Side-chain choices in a minibinder for a DUF2642 protein

The starting design was an 87-residue minibinder with a short strand near its N-terminus, followed by four helices. It had no reliably predicted position on its target, a DUF2642 domain-containing protein from Thermoanaerobacterium. All structures and binding outcomes here were computed, and none was tested in an experiment.

Target sequence: MEKLEDFLSQLLLALLLSYIEENSKKGKYKYDCCLEDEFNRLKNQYIKIYTQSNVIEGTVSEIGSDFIKIDCKKTNASYIVPKSSIYVIEKGVNRYEVS

Starting binder sequence: SNSLRFMTARPFRFLLTRAAEKQGETLSKEEMRDAYELFMRLMAGEVEDEEELEALREQVEGMSPRERADAFMRFIIRIVRRRRAAQ

Predicted structure:
Amino acid sequence: MEKLEDFLSQLLLALLLSYIEENSKKGKYKYDCCLEDEFNRLKNQYIKIYTQSNVIEGTVSEIGSDFIKIDCKKTNASYIVPKSSIYVIEKGVNRYEVS
Amino acid sequence: SNSLRFMTARPFRFLLTRAAEKQGETLSKEEMRDAYELFMRLMAGEVEDEEELEALREQVEGMSPRERADAFMRFIIRIVRRRRAAQ
Repeated sequence: MEKLEDFLSQLLLALLLSYIEENSKKGKYKYDCCLEDEFNRLKNQYIKIYTQSNVIEGTVSEIGSDFIKIDCKKTNASYIVPKSSIYVIEKGVNRYEVS
Repeated sequence: SNSLRFMTARPFRFLLTRAAEKQGETLSKEEMRDAYELFMRLMAGEVEDEEELEALREQVEGMSPRERADAFMRFIIRIVRRRRAAQ
């Protein structure tokens, strides 16, 4: 399972890179209601999100209709992030990033 | 304790649709929903098709990121359609 988990992580990266290089011009899709539930489950969770231009890590403090708000203690700032700009979400304990 | 990571549905659906169109195929809304659910289970480590996933790993060795993405999307479509045909 550990080798397959590494492989799946590599595939996720490949998906992200392929999407970024293709540009989202073709993807003027309406927001899917089923995925709204996915974001709503993130409230008060510590997550790391990946957008086209940056990585934002912190606790989800607010979930709006088309955005989420992430409080980052490292920068002592809050970020309003459009849901449509979020390509990859990472959640759970990440022990290798804490040293 | 590795983190759980997954792609959100909008970019996922774009890549899935692109892979289907390259094969001259159109996915139903149910197939797209089933594909995303399968993707999410795989990202969570719920692997039911381990031998096929191992074959995919060998298949994509040396491929570019784009080629790997296409192969992965086709793998997902194949599994979804096989499971739906078995119902």

Each design added a mutation to the parent sequence, meaning the best design up to that point, and was compared with it.

Design 1. The mutation p.Pro11Tyr, in the binder's first helix, made it less likely to bind, by the model. Proline is compact and restrains the backbone, whereas tyrosine brings a large aromatic ring. Either the lost restraint or the added bulk may have hurt, but neither version docked clearly enough to tell. Pro11 stayed.

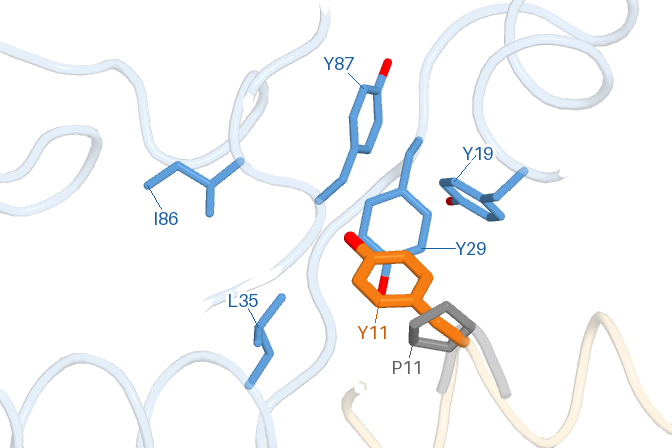
The p.Pro11Tyr site near target Tyr19, Tyr29 and Tyr87, with the old binder laid onto the new pose, the old side chain gray, the new one orange and target residues blue. Here and below, any dashes link polar atoms that lie close in one sampled model; some don't hold up in repeat predictions, and the text doesn't count them.

Design 2. With p.Arg57Ile, in the third helix, the binder was predicted to be about as likely to bind as before. A long, positively charged side chain became a branched hydrophobic one, and the placement on the target remained uncertain. The parent sequence kept its arginine.

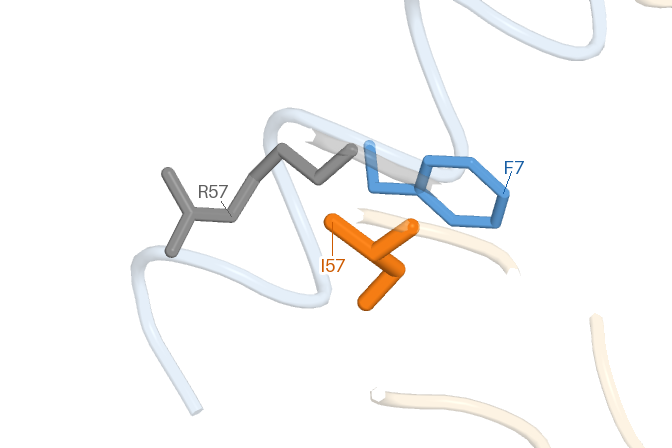
The binder's p.Arg57Ile mutation, shown with target Phe7.

Design 3. In the binder's strand, p.Arg5Ile left the modelled likelihood of binding about the same. The parent sequence had offered no dependable contacts, while the new isoleucine rested against target Leu12, Val88 and Glu90. Leucine and valine are natural neighbours for a hydrophobic side chain, so these contacts did not explain the lack of a gain. The mutation was not carried forward.

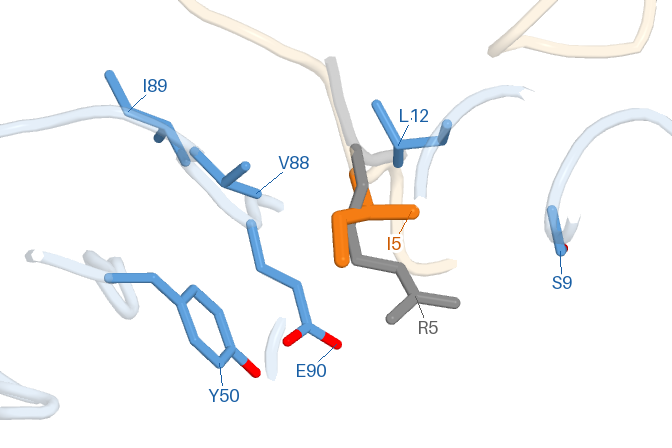
A view of p.Arg5Ile with target residues including Leu12, Tyr50, Val88 and Glu90.

Design 4. The model judged a binder carrying p.Thr8Phe less likely to bind. This position lay in the loop joining the binder's strand to its first helix, and the mutation replaced a small hydroxyl-bearing side chain with a bulky ring. Crowding or lost hydrogen bonding could have been responsible, though neither complex was certain enough to show it. Thr8 was retained.

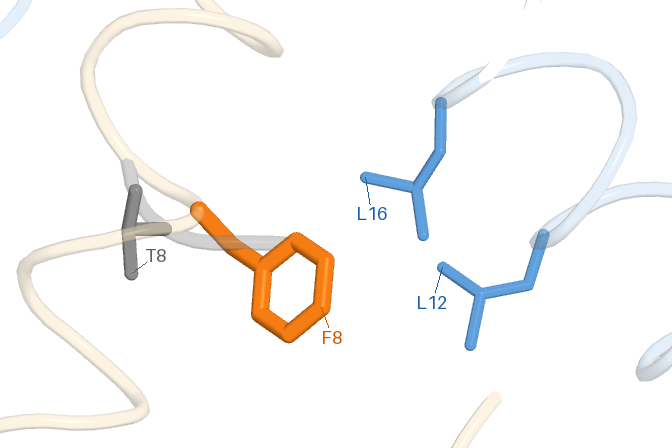
The p.Thr8Phe site with target Leu12 and Leu16, the old binder superimposed on the new pose.

Design 5. At the same loop position, p.Thr8Ile lowered the predicted chance of binding, with no trustworthy placement before or after. Isoleucine branches close to the backbone as threonine does, but it is larger and has no hydroxyl. Together with the phenylalanine result, this suggested that the position preferred something small or polar. The parent sequence stood.

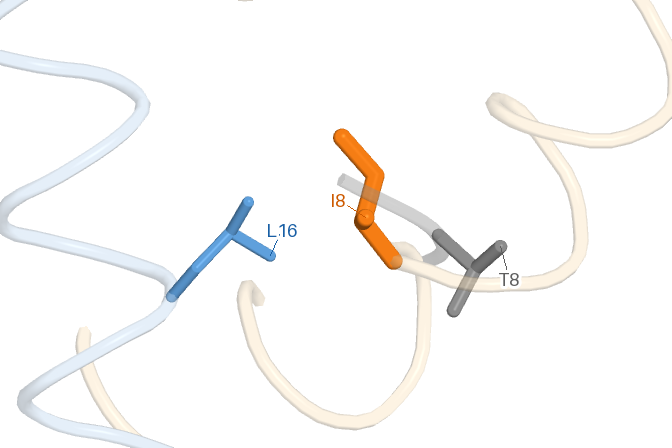
The p.Thr8Ile site with target Leu16, the old binder overlaid on the new pose.

Design 6. After p.Arg18Gly, in the binder's first helix, binding was about equally likely in the model. Glycine removes the whole side chain and usually makes a helix less stable. Neither version had a settled position on the target, so there may have been little interface to lose. Arg18 remained.

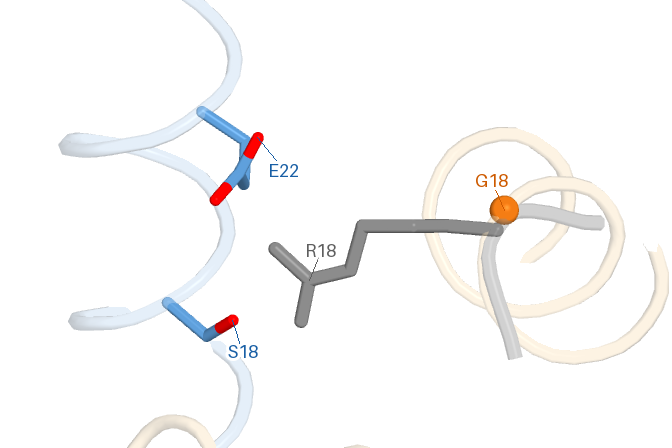
The binder's p.Arg18Gly mutation beside target Ser18 and Glu22.

Design 7. The fourth-helix mutation p.Ala69Ser made no real difference to how likely the model considered binding. Serine adds a hydroxyl while staying nearly as small as alanine, a modest chemical change. How the binder met the target was still unresolved, and the mutation was set aside.

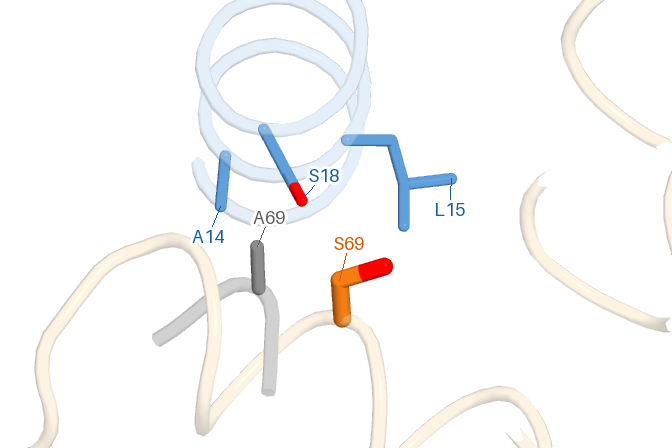
A close view of p.Ala69Ser with target Ala14, Leu15 and Ser18.

Design 8. Introducing p.Asn2Trp into the binder's N-terminal loop gave a design about as likely to bind as the parent sequence, by the model. Tryptophan can bury a broad surface, but chain ends are often too mobile to hold it in place. No dependable docking emerged with either residue, and Asn2 was kept.

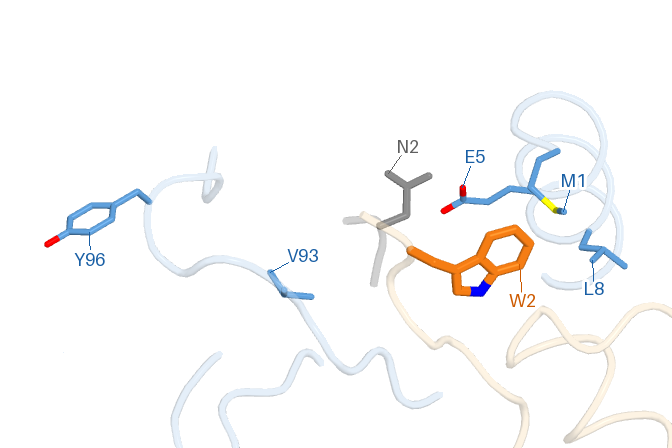
The p.Asn2Trp site with target Met1, Glu5, Leu8, Val93 and Tyr96.

Design 9. With p.Ala69Ile in its fourth helix, the binder became less likely to bind in the prediction. There were no reliable contacts to compare. Since serine had been tolerated here, size was a plausible cause: a larger, branched side chain may not have fitted where the small ones did. The parent sequence retained alanine.

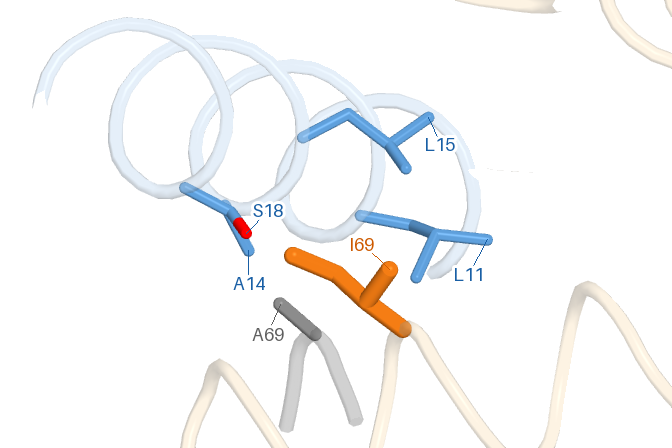
The binder's p.Ala69Ile mutation with target Leu11, Ala14, Leu15 and Ser18.

Design 10. Back in the first helix, p.Arg18Ala left the computed prospect of binding essentially unchanged. Alanine favors a helix much more than glycine does, yet neither gave the binder a definite place on the target. Helix stability at this position was therefore probably not the limiting factor. The mutation was dropped.

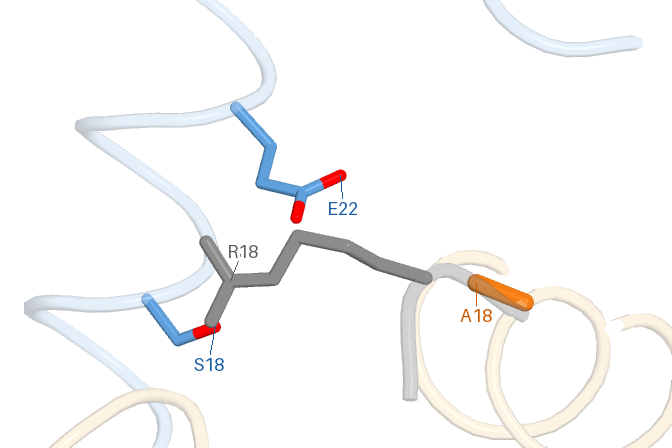
A view of p.Arg18Ala alongside target Ser18 and Glu22.

Design 11. The model found the binder roughly as likely to bind with p.Arg18Lys as without it. Lysine preserved the positive charge while replacing arginine's guanidinium group with an amine, and the docking stayed ambiguous. In this parent sequence, keeping the charge and removing it had come out alike. Arginine stayed.

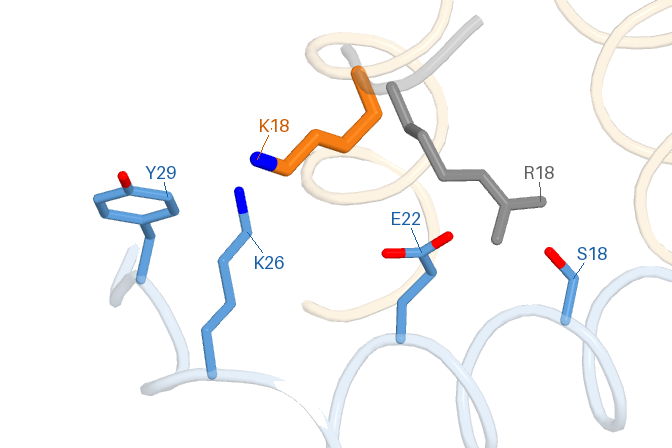
The p.Arg18Lys site with target Ser18, Glu22, Lys26 and Tyr29.

Design 12. The strand mutation p.Phe6Ile made binding neither clearly more nor less likely, by the model. It kept the binder position hydrophobic but exchanged a flat ring for a branched side chain well suited to strands. Neither version could be placed with confidence, and the parent sequence went on unchanged.

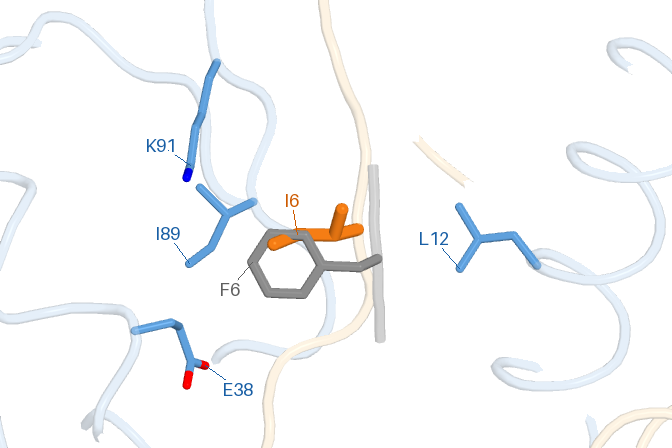
The binder's p.Phe6Ile mutation with target Leu12, Glu38, Ile89 and Lys91.

Design 13. In the first helix, p.Arg13Val made the binder far more likely to bind, according to the model. Where the arginine version had no settled position, Val13 nestled against target Tyr31, Cys33 and Leu35, and its backbone formed a hydrogen bond to Tyr31. These target loop residues offered a largely hydrophobic surface, which probably accommodated a compact nonpolar side chain much better than a long, charged one that is costly to bury. This design became the parent sequence.

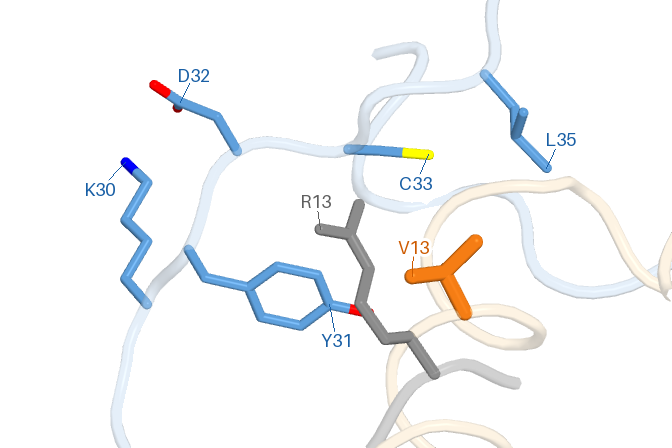
A close view of p.Arg13Val with target residues Lys30, Tyr31, Asp32, Cys33 and Leu35.

Design 14. Adding p.Leu4Tyr to the binder's strand raised the predicted likelihood of binding. Leu4 had already shared a backbone-to-backbone hydrogen bond with target Lys91. Tyrosine preserved that bond and also lay against the lysine, while neighbouring binder Arg5 picked up a contact with target Tyr50. An aromatic ring can cover the hydrocarbon part of a lysine side chain, which may have reinforced the pairing of the strands. Tyr4 joined Val13 in the parent sequence.

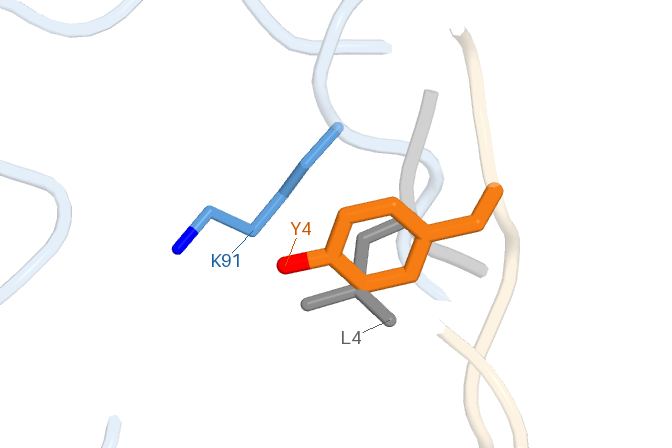
The binder's p.Leu4Tyr mutation beside target Lys91.

Design 15. Further along the strand, p.Phe6Tyr produced a design that the model considered more likely to bind. Both residues made a main-chain hydrogen bond with target Ile89 and pressed against Ile89 and Lys91, so the contacts did not explain the gain. The added hydroxyl might have suited a partly exposed site near a charged residue. The mutation was carried forward with Tyr4 and Val13.

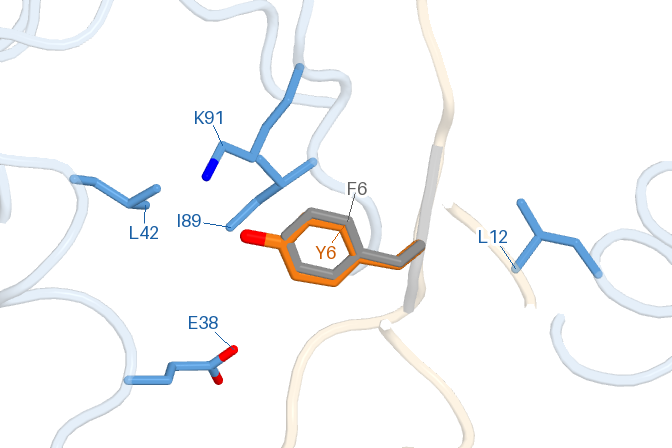
The p.Phe6Tyr site with target Leu12, Glu38, Leu42, Ile89 and Lys91.

Design 16. With p.Lys22Arg, in the first helix, the modelled chance of binding stayed about level. Neither positively charged side chain made a lasting contact with the target. Elsewhere, binder Arg66 gained a salt bridge to target Glu21, and binder Glu50 lost its contact with target Leu4. Those shifts may have offset each other or simply mattered little. The parent sequence kept Lys22.

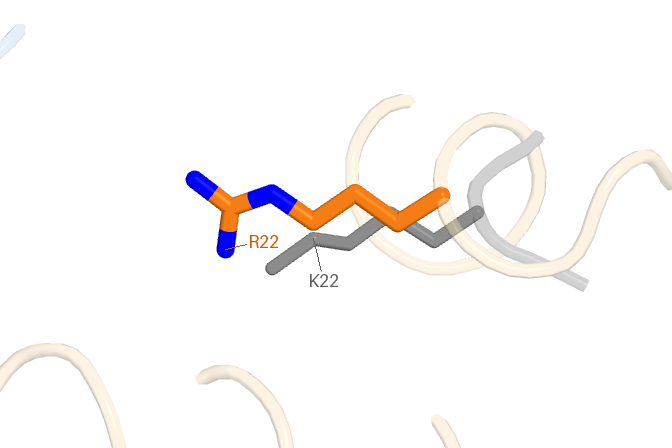
The binder's p.Lys22Arg mutation, with no target residue near enough to be drawn.

The best of the series was design 15, which combined p.Leu4Tyr, p.Phe6Tyr and p.Arg13Val. By the model, it was far more likely to bind than the starting design, and its interface was predicted with confidence.

Final binder sequence: SNSYRYMTARPFVFLLTRAAEKQGETLSKEEMRDAYELFMRLMAGEVEDEEELEALREQVEGMSPRERADAFMRFIIRIVRRRRAAQ

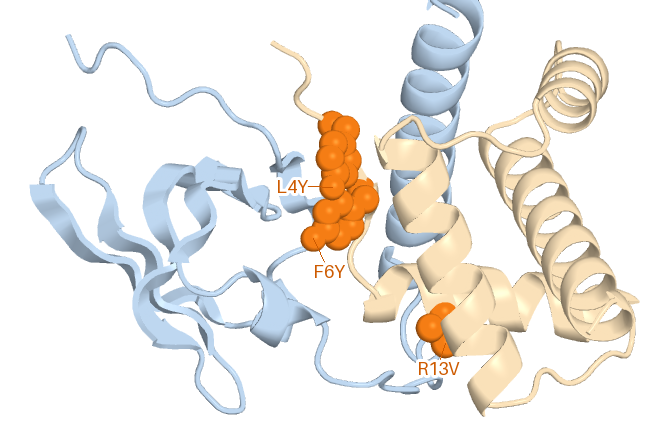
The whole final complex, with the target pale blue, the binder pale orange and the side chains that differ from the start as orange spheres.

In that complex, the binder's strand ran along a target strand, with backbone hydrogen bonds joining binder Tyr4, Tyr6 and the adjoining Thr8 to target Lys91, Ile89 and Tyr87, respectively. The Thr8 side chain also hydrogen-bonded to the backbone of target Ile86 and Tyr87, something neither phenylalanine nor isoleucine could do. In the binder's first helix, Pro11 sat against target Tyr19, and Val13 against target Cys33 and Leu35. Target Tyr31 was engaged here by binder Glu21.

The target's N-terminal helix supplied a broad hydrophobic surface. Its Leu15 was surrounded by binder Met7, Leu15, Phe39, Ala69, Phe72 and Met73, a close setting that might explain why position 69 had tolerated serine but not isoleucine. Binder Leu53, Leu56 and Val60 covered target Phe7. Salt bridges linked binder Arg18 and Arg66 to target Glu22, and binder Glu37 to target Arg41. Position 18 had been varied only while the docking was uncertain, so the value of its salt bridge remained unknown.

For this target, the predictions favored above all a compact hydrophobic residue, valine, at binder position 13, facing the loop around target Cys33 and Leu35. They also favored tyrosines at positions 4 and 6, on a strand paired with target Ile89 and Lys91, along with threonine at 8, proline at 11 and a small residue at 69. The best design met target Phe7 and Leu15 with a nonpolar face, although most of those binder positions were never varied. The choices to avoid, by the model, were arginine at 13, larger nonpolar side chains at 8 or 69, and tyrosine in place of the proline at 11.